The target is a bacterial winged helix family transcriptional regulator.

Target sequence: MGKVMILSFSEDEEDVCQRMLQIISESPRFEGCNVLQVEKHLSIGGMKLNLAEKNVVIHGAEVMLTNREFEILYLLAQSPGRVFSKEQIYDIVWQEPYSGDYNIVMSHIRHIREKIEDNPGKPLYCRTAN

Starting nanobody binder, numbered sequentially like the target: QVQLVESGGGLVQAGGSLRLSCAASGSIFRILEMGWYRQAPGKQRELVAVISSRGRTKYADSVEGRSTISSDNAKNTVYLQLSSLKPEDTAVYYCNAIVRDEVLGNLPVLYWGQGTQVTVSS

Structure prediction before any mutation:
């Protein structure tokens, strides 16, 4: 009879998790590994995004975003040096084959900036291409 | 997890052509965008071309008119055809994909390939 193992790793145990995944990747006959994200955070400066809860903490204070606003912020935060146009953001986030009113993207960007930026006119976190 | 495998790089003479390909594999629910970026020595990584899941393309000015990005959605593969190559096109070319993977279902996750060297000689 085979064996099943379920392991849970905290954030400070990520190095252990990665070493175990490396061992599994070196075993080509092993087919039964599933990795579930129990809690994942993305931190940039004073901002922390909790991917499980889809919430944002900035300078220690929780900020309420809509689900759409969070998706946009998370997209932009994953590649700080990569700037997205409103057309790209719409195509990635809305994924609708129907009308592409790209102004809805800029309305969402404005709302995100108002909620998280110290100076929404000179954004640090929520930057887009013109 | 999603892996991106690039191919098609190498040494090409100026004026020549090449075709880069990138295949995405792994826990893919939906590919939202794929594309190519490049980084020359001492320079920042820059856009070359992207194609969205709805077929919208965008090209950097430096390659517009001599590049074509296309996709084979059945194979989760993106292609970049570059022609009229110049020495300034020499760079490491990186595949990029934005994916709704099966585990994170509703968030767009960004992946990078390892890069493939393109060298254009005179």
């Amino acid at each position: 009879m085979g064996k099943v193992m379920i392991l849970s790793f905290s954030e400070d145990e990520e190095d252990v998790c990665q070493r175990m995944l490396q061992i599994i990747s070196e075993s080509p006959r092993f087919e039964g590994c599933n990795v579930l994200q129990v809690e994942k955070h993305l931190s940039i400066g004073g901002m922390k995004l909790n991917l499980a809860e889809k919430n944002v903490v900035i300078h220690g204070a929780e900020v309420m975003l809509t689900n759409r606003e969070f998706e946009i912020l998370y997209l932009l935060a994953q590649s700080p040096g990569r700037v997205f146009s409103k057309e790209q953001i719409y195509d990635i986030v809305w994924q609708e084959p129907y009308s592409g009113d790209y102004n809805i993207v800029m309305s969402h960007i404005r709302h995100i900036r108002e909620k998280i930026e110290d100076n929404p006119g000179k954004p640090l976190y929520c930057r887009t291409a013109n | 997890q999603v892996q991106l495998v690039e191919s098609g790089g190498g040494l090409v003479q100026a004026g020549g052509s090449l075709r880069l390909s990138c295949a995405a594999s792994g826990s893919i629910f939906r590919i939202l965008e794929m594309g190519w970026y490049r980084q020359a020595p001492g320079k920042q990584r820059e856009l070359v071309a992207v194609i969205s899941s709805r077929g919208r393309t965008k090209y950097a000015d430096s390659v517009e008119g001599r590049s074509t990005i296309s996709s084979d959605n059945a194979k989760n593969t993106v292609y970049l055809q570059l022609s009229s190559l110049k020495p300034e096109d020499t760079a490491v070319y990186y595949c990029n994909a934005i994916v709704r993977d099966e585990v994170l279902g509703n968030l767009p996750v960004l992946y990078w390939g390892q890069g493939t060297q393109v060298t254009v000689s005179s």

All structures and binding effects described here are computed, not measured.

## Mutant 1

According to the structural model, R56S, L104P and N106L together decrease binding. In the binder's CDR2, Arg56 forms a salt bridge with target Asp91 and a hydrogen bond to target Tyr102, and the short serine keeps neither. The two CDR3 positions hardly engage the target before or after, although proline could alter their loop. The starting design remains the incumbent, the best so far.

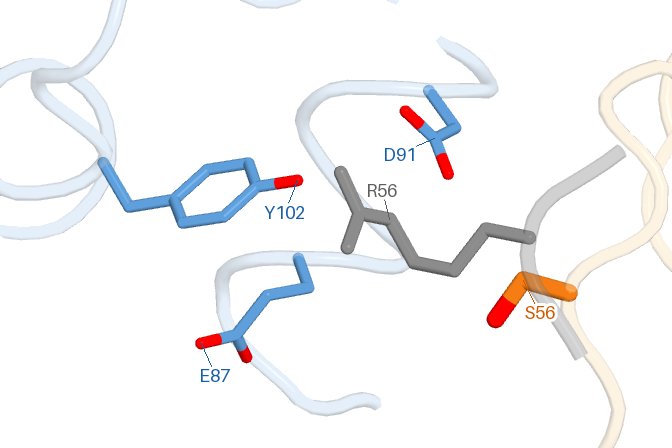
R56S beside target Glu87, Asp91 and Tyr102, with the old side chain gray, the new one orange and target residues blue. Here and below, any dashes link polar atoms that lie close in one sampled model; the description keeps to bonds found in a majority of the models.

## Mutant 2

Predicted binding after I98V, L104W and L110H is worse than the incumbent's. Binder Ile98, in CDR3, rests on a hydrophobic patch of target Leu75, Phe84 and Ile92, while binder Leu110 lies against target Gln78. Valine may underfill the patch, but the mutant has no reliable pose in which to check.

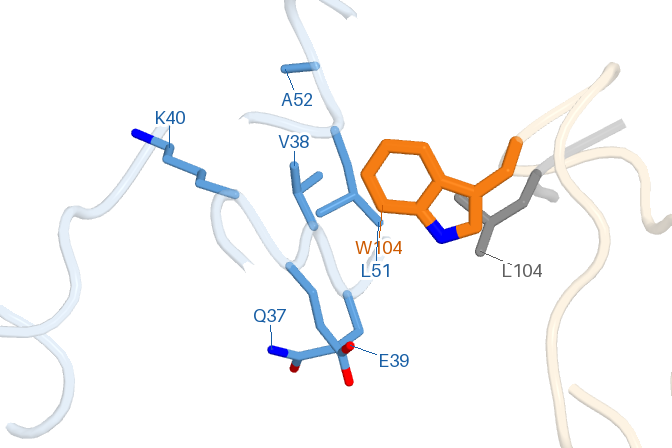
L104W near target Glu39, Lys40 and Leu51.

## Mutant 3

Relative to the incumbent, S53I with L107K greatly weakens the predicted association. The binder's CDR2 Ser53 only grazes the target, whereas its CDR3 Leu107 nestles among target Leu51, Lys54, Phe70, Glu71 and Tyr74. The mutant cannot be placed confidently. A charge in this largely nonpolar pocket is the likelier cause.

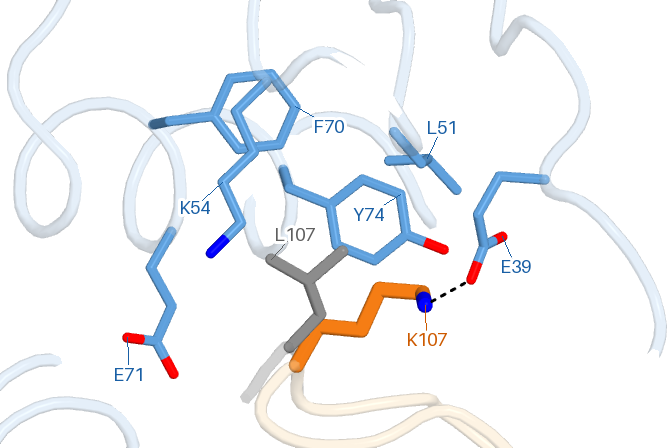
L107K among target Leu51, Lys54, Phe70 and Tyr74.

## Mutant 4

In the model, P108R decreases binding. The binder's CDR3 Pro108 touches target Ile92, and its backbone hydrogen-bonds to target Gln78. No dependable pose emerges with arginine, which suggests that the loop needs proline's rigidity or compactness here.

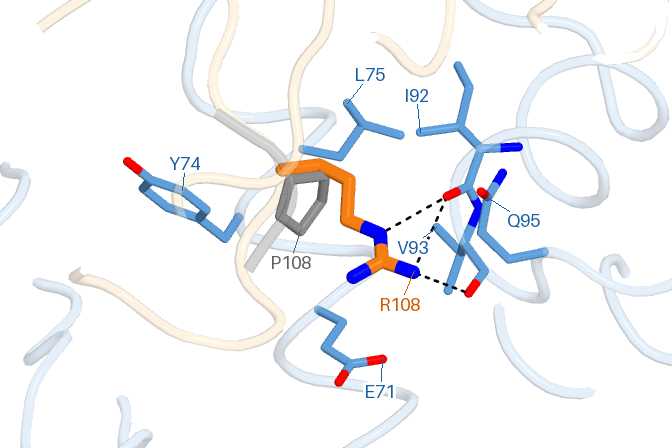
P108R near target Glu71, Tyr74, Leu75 and Ile92.

## Mutant 5

Computed binding after R56W is on par with the incumbent's, and the substitution is not kept. Tryptophan gives up arginine's bonds to target Asp91 and Tyr102 and finds no stable partner. A new hydrogen bond from binder Arg30 to target Gln95 may compensate. The salt bridge therefore looks dispensable, and its loss may not explain mutant 1 by itself.

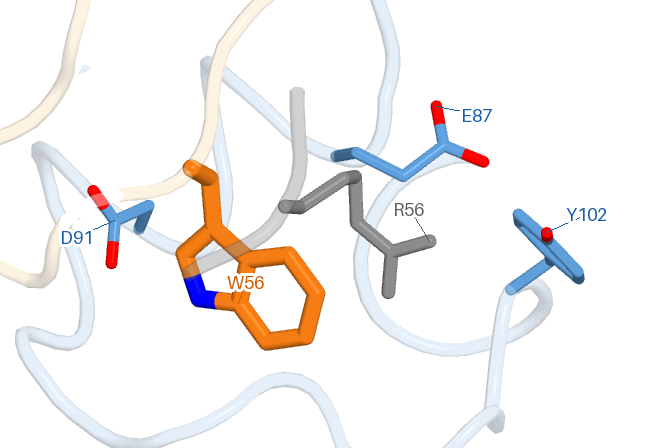
R56W beside target Glu87, Asp91 and Tyr102.

## Mutant 6

Against the incumbent, K58P leaves the predicted association about unchanged and is not kept either. The binder's CDR2 Lys58 leans on target Gln88, while proline makes no lasting contact. The lysine seems to contribute little, though binder Arg100 also gains a hydrogen bond to target Gln95.

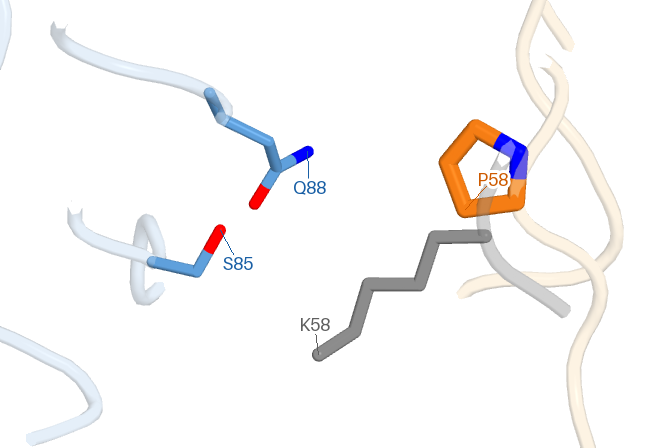
K58P near target Ser85 and Gln88.

## Mutant 7

According to the model, L110M increases binding. Methionine preserves this CDR3 position's packing and backbone hydrogen bond with target Gln78, and also reaches target Ser79. Its longer, flexible side chain probably fits this surface better. Contacts shift around target Arg82 too, which gains binder Leu47 and Val50 as packing partners but loses its hydrogen bond to binder Asn96. This mutant becomes the incumbent.

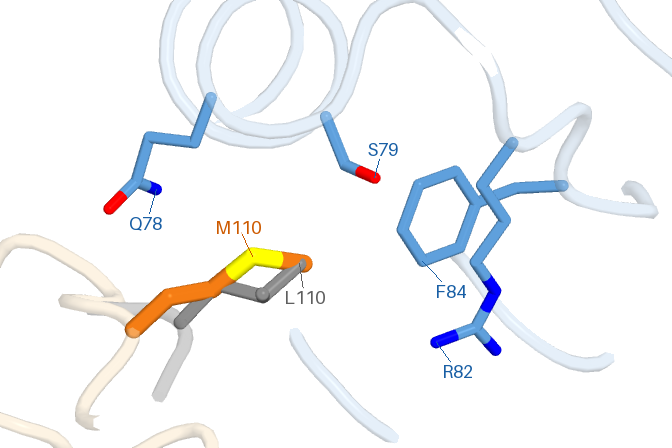
L110M with target Gln78, Ser79, Arg82 and Phe84.

## Mutant 8

Binding after E33L and R54H is predicted to be worse than the incumbent's. Two salt bridges disappear, one from the binder's CDR1 Glu33 to target Arg82 and one from its CDR2 Arg54 to target Asp91. Leucine still touches target Ile92, and histidine settles on target Glu96 and Pro97. Packing apparently fails to repay the combined loss.

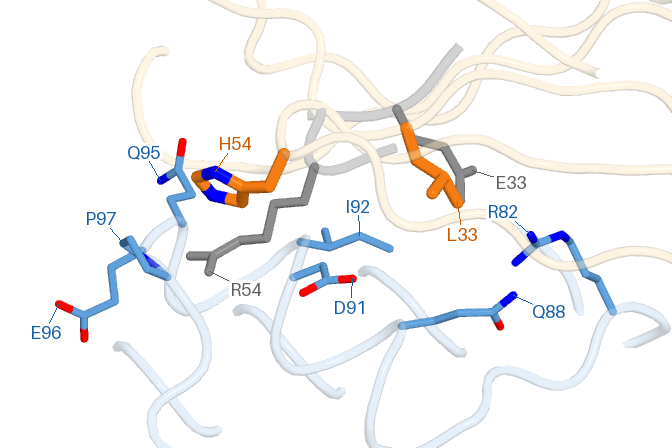
R54H and E33L near target Arg82, Asp91, Ile92, Glu96 and Pro97.

## Mutant 9

Compared with the incumbent, E33H, N106H and M110H sharply weaken the predicted association. Histidine cannot supply the negative charge that binder Glu33 offers target Arg82, and it is less pliable than binder Met110. Without a trustworthy pose, the effects cannot be separated.

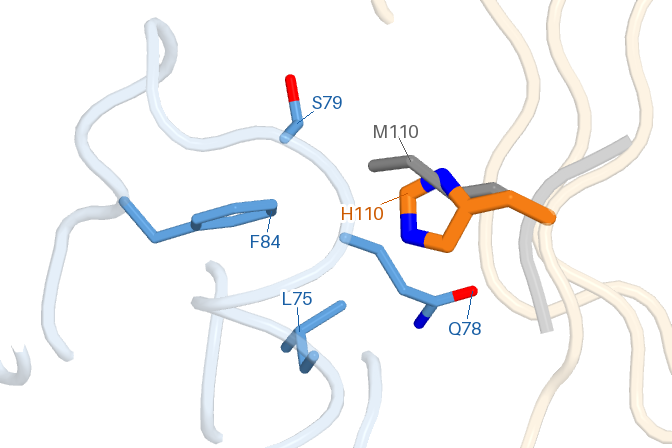
M110H, laid onto the earlier design's pose, near target Leu75, Gln78, Ser79 and Phe84.

## Mutant 10

In the model, R30D with G105D decreases binding. Binder position 30, in CDR1, only brushes target Gln95 either way. The binder's CDR3 Gly105 makes a backbone hydrogen bond to target Lys54, which aspartate loses without forming a salt bridge. The loop may need a conformation that glycine adopts more easily. Binder Arg54 also loses its salt bridge to target Asp91.

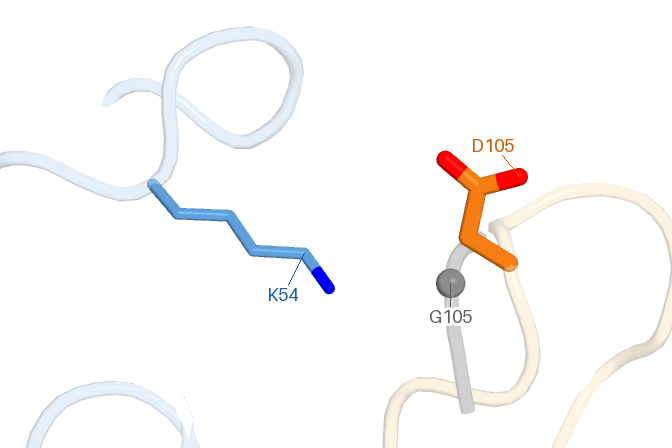
G105D beside target Lys54.

## Mutant 11

Predicted binding after R54S, I98N and G105D is far worse than the incumbent's. The pose is uncertain, but three contacts are at risk. Serine removes the charge facing target Asp91, asparagine puts a polar group against target Leu75 and Ile92, and aspartate again replaces the glycine bonded to target Lys54.

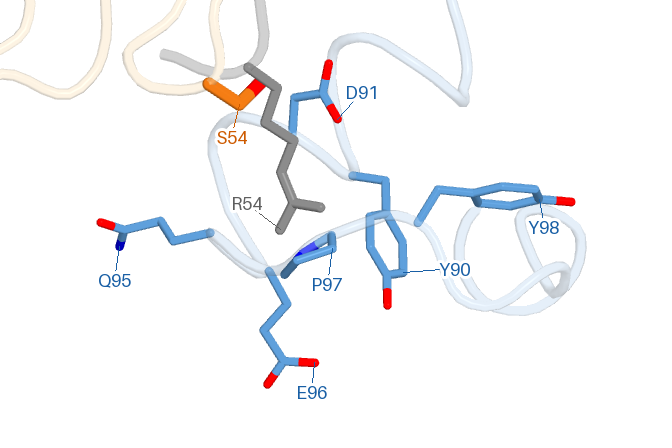
R54S near target Asp91, Glu96 and Pro97.

## Mutant 12

Relative to the incumbent, L32F with R54H weakens the computed association. In CDR1, phenylalanine touches the same target residues as leucine, Ile92 and Gln95, so its bulk adds no partner. Histidine rests on target Pro97 but forfeits arginine's bonds to target Asp91 and the Glu96 backbone, a loss that seems to go uncompensated here.

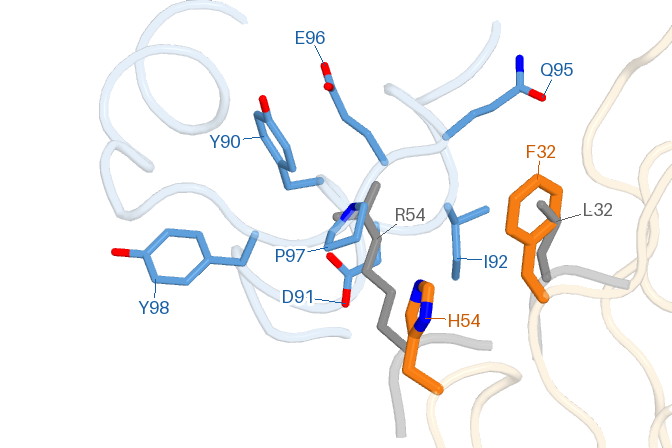
R54H and L32F near target Asp91, Ile92, Gln95 and Pro97.

## Mutant 13

According to the model, L32Y, S52Y and R56T greatly decrease binding. Both binder tyrosines find hydrogen bonds, Tyr32 to the target's Ile92 backbone and Tyr52 to its Gln88. However, target Asp91 loses both its hydrogen bond to binder Ser52 and its salt bridge to binder Arg56. The rings may also crowd this helix.

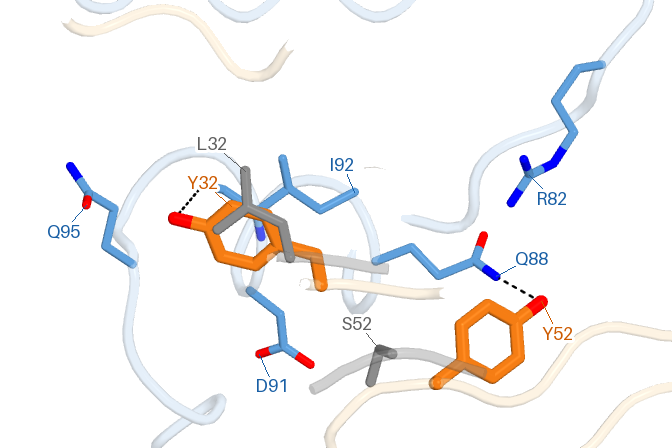
L32Y and S52Y near target Gln88, Asp91 and Ile92.

## Mutant 14

Computed binding after R56P, R100K and L107F is much worse than the incumbent's. The binder's CDR3 Arg100 pairs with target Glu71 and hydrogen-bonds to the backbone of target Ile92 and Val93, a network lysine would struggle to match. Phenylalanine may overfill the pocket of binder Leu107, and proline may distort CDR2. No convincing pose is available to test these ideas.

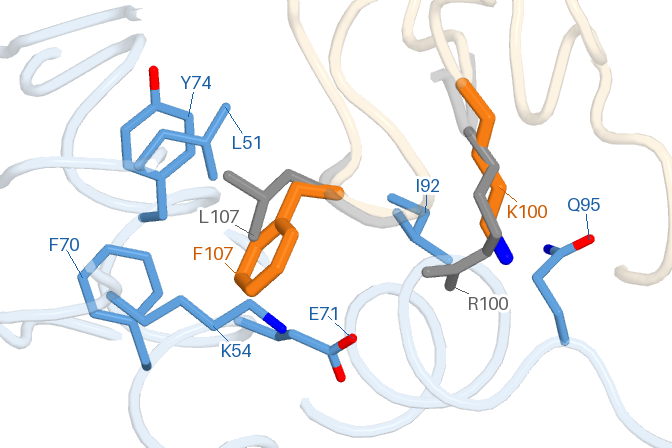
L107F and R100K near target Leu51, Phe70, Glu71, Tyr74 and Ile92.

## Mutant 15

Against the incumbent, K58N with V109T strengthens the predicted association. Asparagine trades lysine's hydrogen bond to the target's Val83 backbone for one to its Gln88. In CDR3, valine scarcely reaches target Tyr74, whereas the similarly sized threonine packs against it and adds a hydrogen bond. Either substitution could account for the gain, and both pass into the new incumbent.

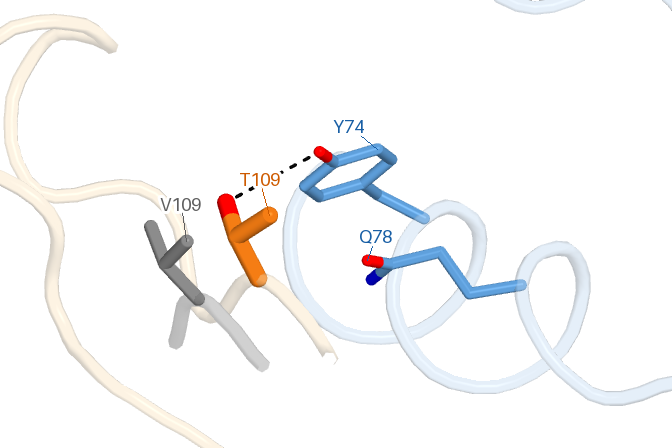
V109T beside target Tyr74 and Gln78.

## Mutant 16

In the model, L32N, R54H and L104M together increase binding. Asparagine keeps the contact with target Ile92 and hydrogen-bonds to target Gln95, which binder Arg30 and Arg100 now engage as well. Methionine reaches target Lys40. Histidine again exchanges the salt bridge to target Asp91 for packing on target Glu96 and Pro97. Since R54H also appears in two weaker mutants, its companions plausibly supply the gain. All three are carried forward.

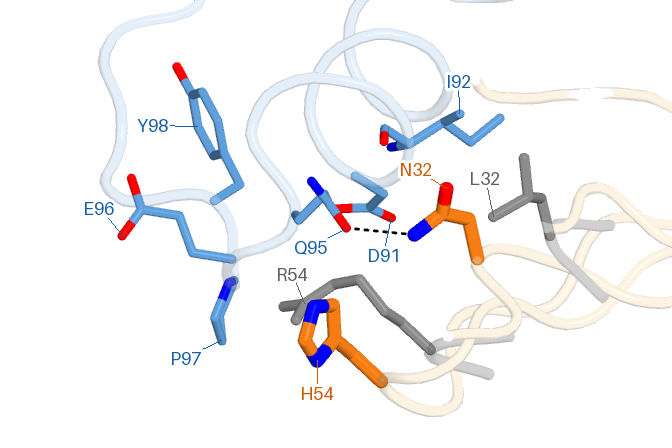
R54H and L32N near target Ile92, Gln95, Glu96 and Pro97.

## Mutant 17

Binding after N32E, E33N and M110H is predicted to be worse than the incumbent's. Binder position 32 loses its hydrogen bond to target Gln95, and position 33 retains only a neutral hydrogen bond to target Arg82. Histidine adds contacts, including hydrogen bonds to target Ser79 and the Leu75 backbone. These apparently do not offset the CDR1 losses, or burying a polar ring has its own cost.

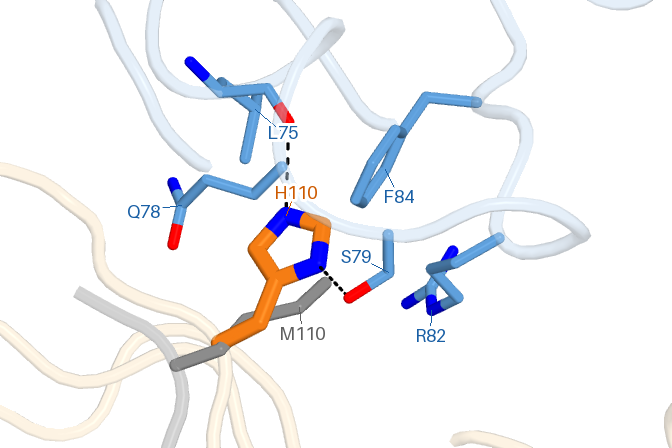
M110H among target Leu75, Gln78, Ser79, Arg82 and Phe84.

## What the predictions favor

The best design is mutant 16, which carries L32N, R54H, K58N, L104M, V109T and L110M. It is predicted to bind far better than the starting design, with a confidently modelled interface.

Final sequence: QVQLVESGGGLVQAGGSLRLSCAASGSIFRINEMGWYRQAPGKQRELVAVISSHGRTNYADSVEGRSTISSDNAKNTVYLQLSSLKPEDTAVYYCNAIVRDEVMGNLPTMYWGQGTQVTVSS

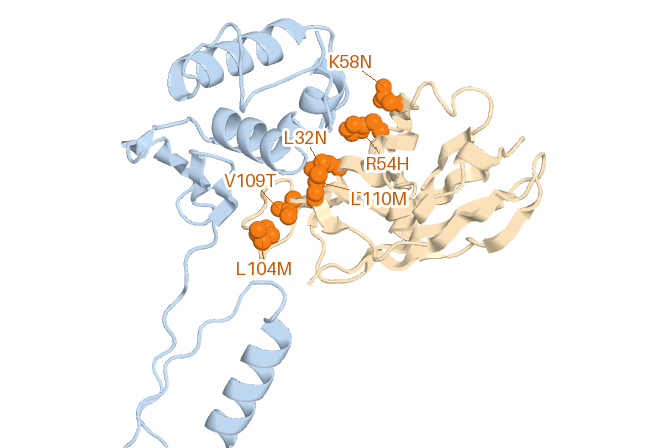
The final complex, with the target pale blue, the binder pale orange and side chains that differ from the start as orange spheres.

The predictions favor a CDR3 with closely fitted nonpolar side chains. Binder Ile98 covers target Leu75, Phe84 and Ile92, binder Leu107 fills the pocket by target Phe70 and Tyr74, and binder Met110 lies along target Gln78 and Ser79. Binder Gly105 and Pro108 appear to position the backbone for hydrogen bonds to target Lys54 and Gln78.

Around this core, the model favors an acid at binder position 33 facing target Arg82, and arginine at 100 facing target Glu71. Small neutral polar residues suit binder positions 32, 58 and 109, opposite target Gln95, Gln88 and Tyr74. Either salt bridge to target Asp91, from binder position 54 or 56, can be given up in some settings.

The predictions argue against charged or aromatic replacements at binder position 107, smaller or polar ones at 98, histidine at 110, aromatic rings at 32, and replacing Glu33, Gly105 or Pro108. Of these warnings, only the one for Pro108 rests on a substitution tested alone.